# Nanobody substitutions against rice germin-like protein 8-14

The target is germin-like protein 8-14 from Oryza sativa subsp. japonica: LTQDFCVADLTCSDTPAGYPCKASVGAGDFAYHGLAAAGNTSNLIKAAVTPAFVGQFPGVNGLGISAARLDIAVGGVVPLHTHPAASELLFVTQGTVAAGFITSSSNTVYTRTLYAGDIMVFPQGLLHYQYNAGQSAAVALVAFSGPNPGLQITDYALFANNLPSAIVEKVTFLDDAQVKKLKSVLGGSG

The starting nanobody, numbered sequentially along its chain, is: AVQLQASGGGFVQPGGSLRLSCAASGFTSGIYATGWFRQAPGKEREFVSYIDFYWGYSYYEDSVKGRFTISRDNSKNTVYLQMNSLRAEDTATYYCAAKTSDSASYSSFQYWGQGTQVTVSS

A model of the two together, with the target as the first chain:
């Protein structure tokens, strides 16, 4: 940015260079209260990500940061995924989170159990996960090194779209029964 | 052809409830989010709520928070807007809309249904 800020004007079309700036701003454009409430973990993965990306928090537009709140119920998991557009910093505020990432350079696995007050980083683009390793709800604040980190979830990419089962079997070591079972669970076709 | 079918509008007294439905058909690519917009006579169309199908979160304009709830029924490819504690200022034509990208711009909602009228009056 050539100025201190560019609060996104979401009523305008975005451009190849990002979101246009609002003509006038107030103090409220630089604060977001939407992370105060817990996300709904009554779902398949028993976890919820509540974003404070540029779409929910226009004040971060062009600042090189965004945030989210992570809620993981007992037995919940954030499945193996990547953020193509940002590195991630996770700060556990409540409960116990087991997390890890896998390097691209050597396929090395780095894992850690995190307690309230602990932090962990997940380098941009690397496969990683978090799950609740405790006996009570886990909560974390997440910061990203961009306005929208992007998301690709490995299981959804394989089983929650119309990628033909024969192709999934060819590009993995899974048999047809396994692929069709997972497509049934995750809503895929093909 | 891509279609969004909005339904469930009607006439209701203040404090009452309505449930709107938005059924999607004809999409071959994934829908990223489905949302609701409204337009009162003589006013600009305004954002009400959307549900993100990929991150799994729901977002609401401040004036409807706590009164409206957006939800999804994946088995029927349908999104609902439960409107409680309705007020006269909620009177509008309600439109459902969908987007197929993660752009935050409201203009990224490029697929629109026909409106359904909600009238809140004594």
């Amino acid at each position: 940015l050539t100025q201190d800020f560019c609060v996104a004007d979401l009523t305008c079309s975005d451009t190849p260079a990002g979101y246009p700036c609002k003509a006038s701003v107030g103090a409220g454009d630089f604060a977001y209260h939407g992370l105060a409430a817990a996300g709904n973990t009554s779902n398949l993965i028993k976890a919820a990500v509540t974003p404070a990306f540029v779409g929910q928090f226009p004040g971060v537009n062009g600042l090189g940061i965004s945030a989210a709140r992570l809620d993981i119920a007992v037995g919940g998991v954030v499945p193996l995924h990547t953020h193509p557009a940002a590195s991630e910093l996770l700060f556990v505020t409540q409960g116990t989170v087991a997390a890890g990432f896998i390097t691209s350079s050597s396929n090395t696995v780095y894992t850690r159990t995190l307690y309230a007050g602990d932090i962990m980083v997940f380098p941009q683009g690397l496969l990683h996960y978090q799950y609740n390793a405790g006996q009570s709800a886990a909560v974390a604040l997440v910061a990203f090194s961009g306005p929208n980190p992007g998301l690709q979830i490995t299981d959804y990419a394989l089983f929650a779209n119309n990628l033909p089962s024969a192709i999934v079997e060819k590009v993995t070591f899974l048999d047809d029964a396994q692929v069709k079972k997972l497509k049934s669970v995750l809503g895929g076709s093909g | 052809a891509v279609q969004l079918q909005a339904s469930g509008g009607g006439f209701v007294q203040p404090g009452g409830s309505l449930r709107l439905s938005c059924a999607a058909s004809g999409f071959t690519s994934g829908i990223y989010a489905t949302g609701w917009f409204r337009q009162a006579p003589g006013k600009e169309r305004e954002f009400v709520s959307y549900i993100d199908f990929y991150w799994g979160y729901s977002y609401y304009e401040d004036s409807v928070k706590g009164r409206f709830t957006i939800s999804r029924d994946n088995s029927k490819n349908t999104v609902y807007l439960q409107m409680n504690s309705l007020r006269a200022e909620d009177t509008a034509t309600y439109y459902c809309a969908a987007k197929t990208s993660d752009s935050a711009s409201y203009s990224s909602f490029q697929y629109w249904g026909q409106g359904t009228q909600v009238t809140v009056s004594s």

All structures and binding outcomes here come from computation, not from measurement.

## Thr28→Asn

What does Thr28→Asn in CDR1 do to the starting design, the first reference?

Predicted binding is essentially unchanged, so Thr28 stays. Asn28 rests against target Asn162, which threonine only grazes, and binder Ser29 gains hydrogen bonds to the nearby target backbone. Binder Tyr54 and Trp55 lose contacts, which may offset these gains.

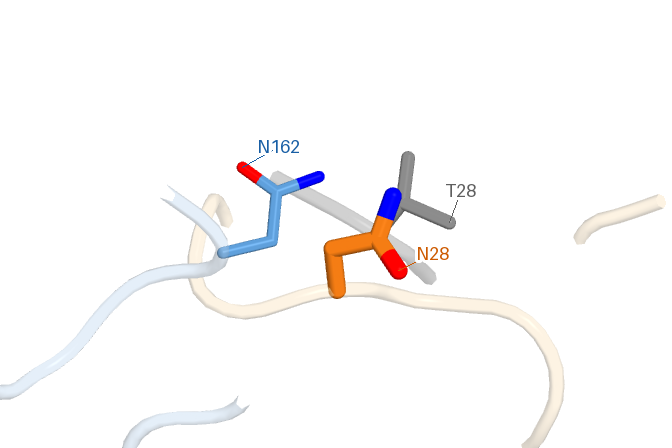
Thr28→Asn near target Asn162, with the old binder overlaid on the new pose, the old side chain gray, the new orange and target residues blue. The close-ups each come from a single predicted structure, whose polar contacts are dashed; the text follows the consensus of the predictions, so the two can differ.

## Ala104→Ile

How does Ala104→Ile in CDR3 fare?

It comes out far behind in the prediction. Ala104 lies against target Tyr19 and hydrogen-bonds to it through its own backbone. With isoleucine, no reliable pose emerges; the branched side chain may be too bulky here.

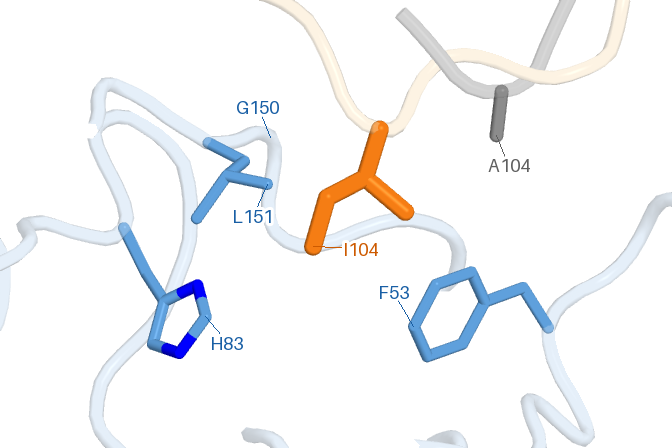
Ala104→Ile, with the old binder overlaid on the new pose, near target Phe53, His83, Gly150 and Leu151.

## Trp55→Leu

What follows from Trp55→Leu in CDR2?

Predicted binding stays about level, and tryptophan is kept. Its rings cover target Val49, Phe53, His83, Pro149 and Leu151, whereas leucine reaches only Leu151. New hydrogen bonds from binder Tyr54 and Tyr59 to the target backbone may compensate.

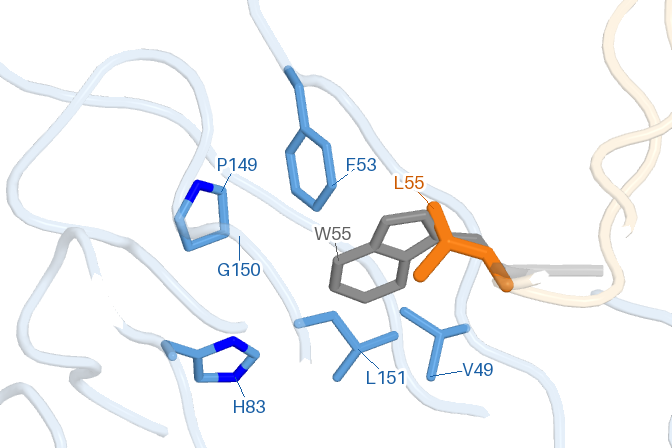
Trp55→Leu among target Val49, Phe53, His83, Pro149 and Leu151.

## Ser107→Arg

Where does Ser107→Arg in CDR3 place the candidate?

It comes out ahead in the prediction and becomes the reference. Serine hydrogen-bonds to target Ser13; arginine instead bonds to the backbone of target Thr11 and lies along Cys12 and Ser13. Its length and hydrogen-donating tip probably suit this loop.

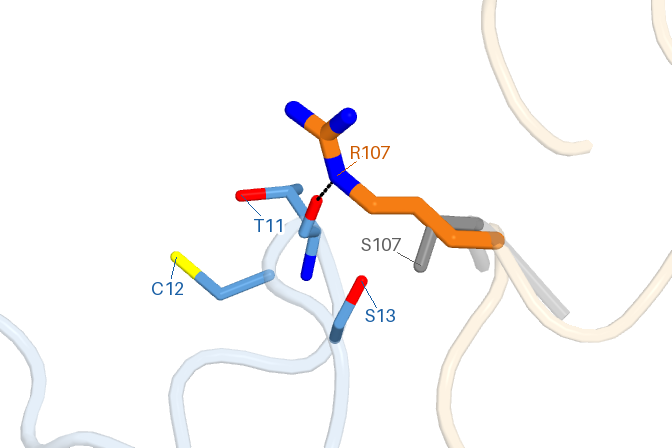
Ser107→Arg beside target Thr11, Cys12 and Ser13.

## Tyr32→Arg, Ala33→Ser and Tyr54→Leu

What happens when Tyr32→Arg and Ala33→Ser in CDR1 accompany Tyr54→Leu in CDR2?

Predicted binding is greatly improved, and all three carry forward. Neither CDR1 position holds a steady target contact before or after. Tyr54 only brushes target Leu151, Ile153 and Tyr156 in the reference, while Leu54 settles against Leu151. That hydrophobic pairing may help, but the credit cannot be assigned to any one substitution.

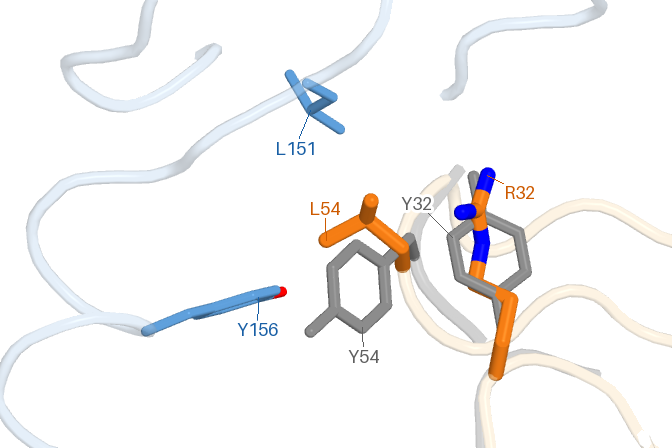
Tyr54→Leu and Tyr32→Arg, with target Leu151 and Tyr156.

## Tyr50→His

Does Tyr50→His in CDR2 make a difference?

The prediction is roughly a tie, so Tyr50 remains. Histidine gives up tyrosine's hydrogen bond to target Gln56, and binder Tyr59 loses its packing there too. These contacts appear dispensable in this candidate.

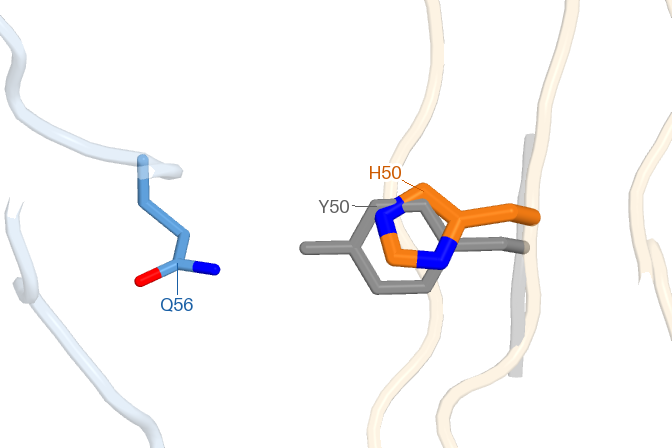
Tyr50→His beside target Gln56.

## Gly56→Ile

What comes of adding a side chain in CDR2 with Gly56→Ile?

Predicted binding is slightly improved, and Ile56 joins the reference. Neither residue touches the target consistently. Binder Arg107 regains packing against target Ser13, but that also happens with Tyr50→His, so the contacts leave this small gain unexplained.

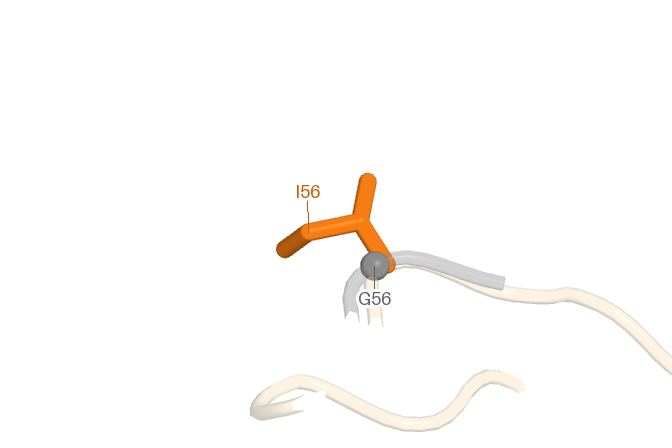
Gly56→Ile, with no target residue near enough to draw.

## Asp102→Tyr

How does the prediction respond to Asp102→Tyr in CDR3?

The candidate comes out behind. Asp102 hydrogen-bonds to target Asn148, which tyrosine merely skims. A short, charged acceptor seems to suit that amide, and extra packing by binder Ser105 and Arg107 does not make up the difference.

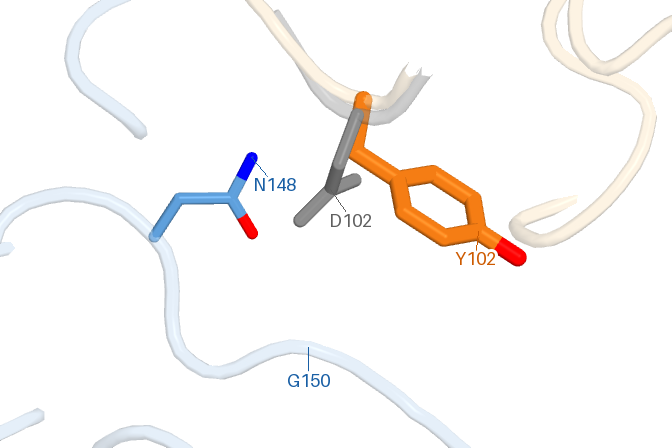
Asp102→Tyr near target Asn148 and Gly150.

## Ser103→Lys

What is the effect of Ser103→Lys in CDR3?

Predicted binding is sharply reduced. Serine hydrogen-bonds to target Asp14, whereas lysine only leans against it, despite their opposite charges. Neighbouring binder backbone groups pick up bonds to Asp14, but binder Asp102 loses target Asn148 and binder Tyr106 loses target Thr11. The longer side chain probably disturbs how CDR3 sits.

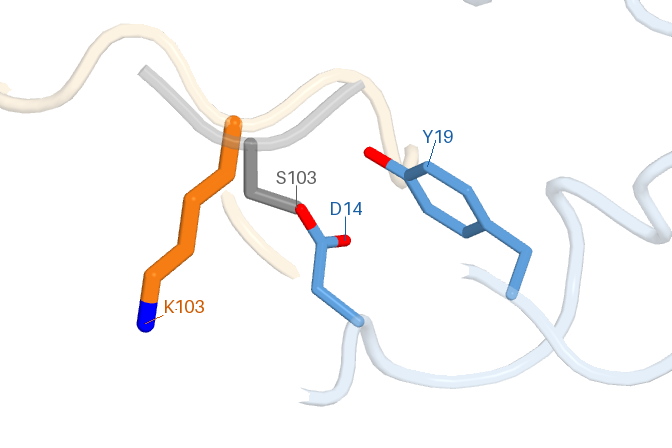
Ser103→Lys with target Asp14 and Tyr19.

## Arg32→Tyr, Ser103→Gly and Tyr106→Arg

How does Arg32→Tyr in CDR1 combine with Ser103→Gly and Tyr106→Arg in CDR3?

The trio falls far behind in the prediction, and its placement is uncertain. In the reference, Arg32 has no stable contact, Ser103 bonds to target Asp14, and Tyr106 covers target Leu10 and Thr11 while pairing backbones with Leu10. Losing the CDR3 hydroxyl and aromatic ring is a plausible cause, though the effects cannot be separated.

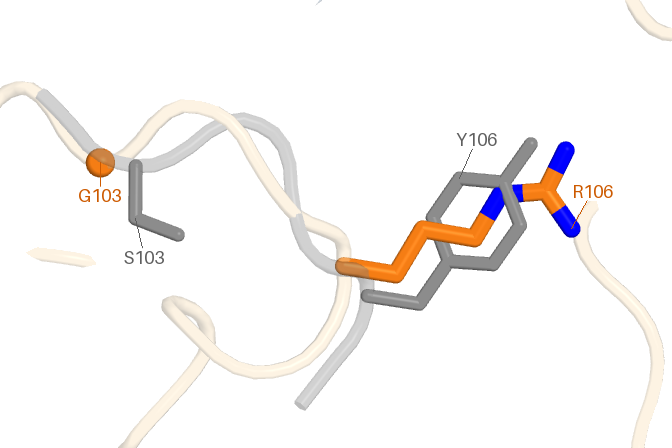
Tyr106→Arg and Ser103→Gly, with the old binder overlaid on the new pose and no target residue close enough to draw.

## Tyr59→Val

What does Tyr59→Val in CDR2 bring?

Predicted binding is reduced. Tyrosine rests on target Gln56, while valine hardly reaches it or Gly55, and binder Tyr50 loses its bond to Gln56. Tyr50→His sheds similar contacts without penalty, so these losses alone do not explain the result.

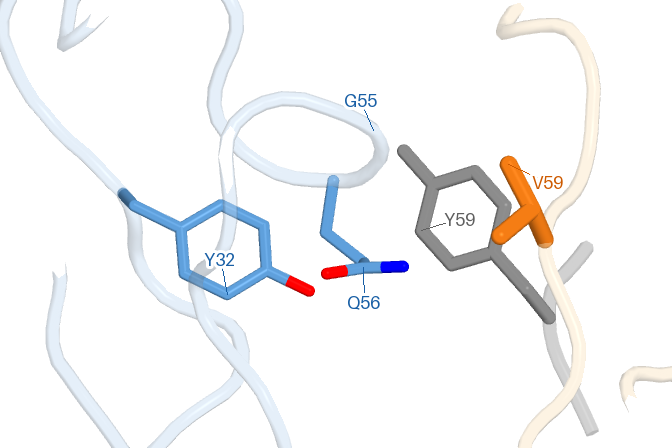
Tyr59→Val near target Tyr32, Gly55 and Gln56.

## Ile31→Leu, Leu54→Tyr and Arg107→Ser

Where do Ile31→Leu in CDR1, Leu54→Tyr in CDR2 and Arg107→Ser in CDR3 lead?

Together they come out behind in the prediction. Binder position 31 makes no lasting contact either way. Tyr54 extends packing from target Leu151 to Gln152 and Tyr156 and bonds to the Ile153 backbone. However, Ser107 trades arginine's contacts for a bond to target Ser13, and binder Asp102 loses target Asn148. The CDR3 losses may outweigh the added contacts.

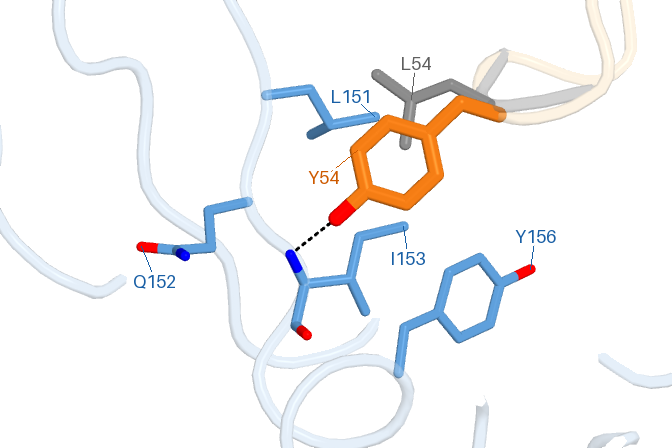
Leu54→Tyr with target Leu151, Gln152, Ile153 and Tyr156.

## Trp55→Tyr

How does Trp55→Tyr in CDR2 compare with the reference?

Predicted binding is about the same, and Trp55 stays. Tyrosine keeps the packing against target Val49, Phe53 and Leu151, missing only Pro149. Its ring appears sufficient for this hydrophobic patch.

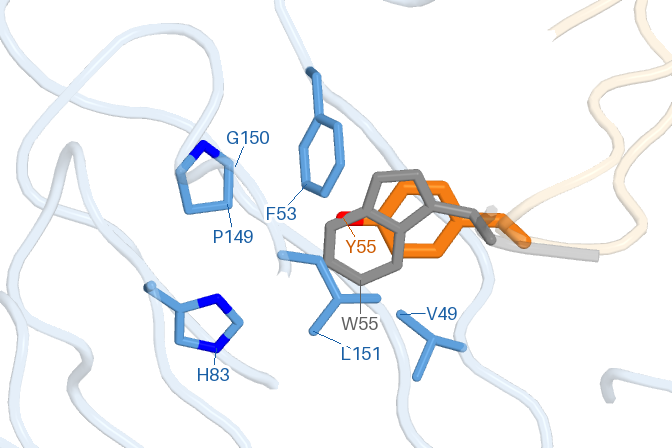
Trp55→Tyr among target Val49, Phe53, Pro149 and Leu151.

## Ser105→His

What results from Ser105→His in CDR3?

The prediction puts this candidate far behind. Serine bonds to the backbone of target Cys12. Histidine bonds to the backbones of target Leu10, Thr11 and Cys12 and presses against them and Tyr19, but the binder shifts. Its Ser103, Ala104 and Tyr59 lose interactions with target Asp14, Tyr19 and Gln56 respectively, suggesting that the ring fits only by displacing other contacts.

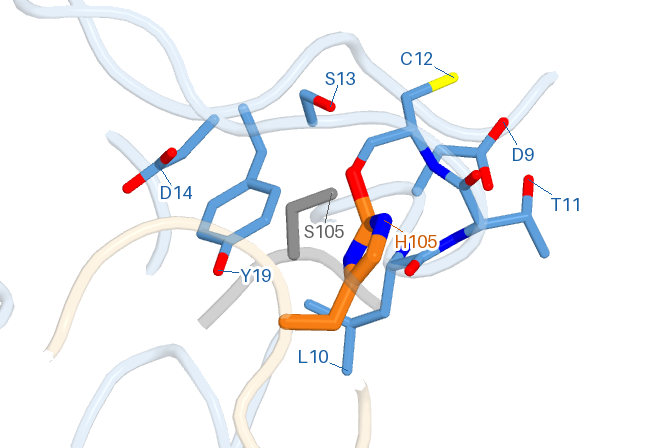
Ser105→His beside target Asp9 through Asp14 and Tyr19.

## Trp55→His

How does a candidate with Trp55→His in CDR2 perform?

Predicted binding is reduced. Histidine retains target Phe53 and Leu151 but loses Val49 and Pro149. Since leucine is tolerated in an earlier reference with even less coverage, histidine's polarity is a likelier cause than size alone.

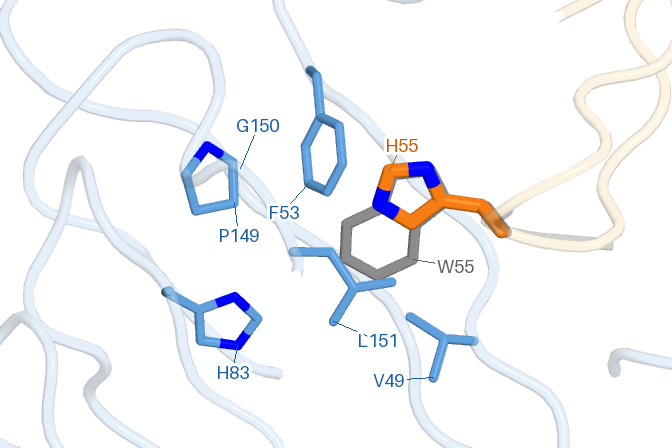
Trp55→His among target Val49, Phe53, Pro149 and Leu151.

## Arg107→Ser

What does Arg107→Ser in CDR3 do on its own?

Predicted binding is probably reduced, so arginine stays. Serine recovers its bond to target Ser13 but gives up the Thr11 backbone bond and the packing along Cys12 and Ser13. Though uncertain, this agrees with the earlier gain from the opposite substitution.

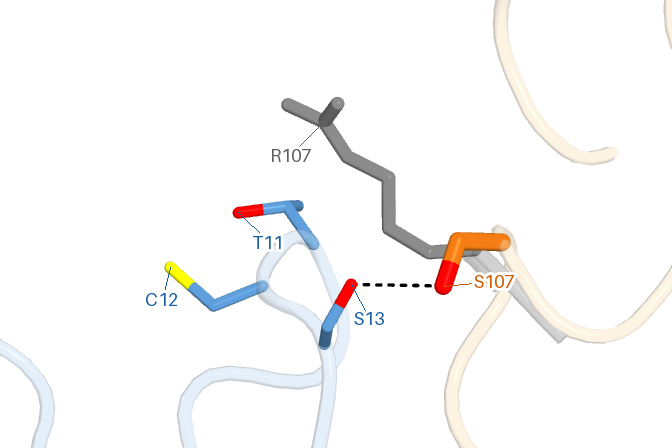
Arg107→Ser beside target Thr11, Cys12 and Ser13.

## The final design and what the target favors

The best design carries Tyr32→Arg, Ala33→Ser, Tyr54→Leu, Gly56→Ile and Ser107→Arg: AVQLQASGGGFVQPGGSLRLSCAASGFTSGIRSTGWFRQAPGKEREFVSYIDFLWIYSYYEDSVKGRFTISRDNSKNTVYLQMNSLRAEDTATYYCAAKTSDSASYRSFQYWGQGTQVTVSS

It comes out far ahead of the start in the prediction, with moderate confidence in its modelled interface.

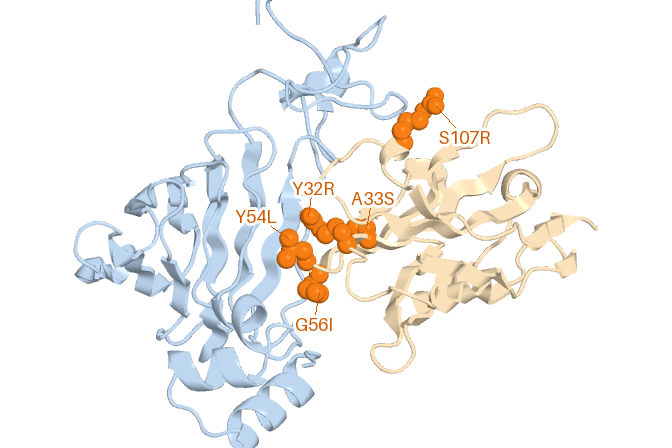
The final complex, with the target pale blue, the binder pale orange and side chains that differ from the start as orange spheres.

The predictions favor a CDR3 fitted closely to the target loop from Leu10 to Asp14 and to Tyr19. On the binder, that means small residues at Ser103, Ala104 and Ser105, a long hydrogen-bond donor at Arg107, and a short acceptor at Asp102 facing target Asn148. Binder Tyr106 supplies backbone pairing and aromatic packing, though it is never varied alone.

In CDR2, they favor a largely hydrophobic side chain at position 55, facing the patch around target Phe53 and Leu151, and tyrosine over valine at 59, while position 50 tolerates histidine. Binder Arg32, Ser33 and Leu54 are supported as a group, and Ile56 adds a slight gain. The predictions argue against histidine at 55 and, above all, against bulk at 103 to 105, even when it creates new contacts.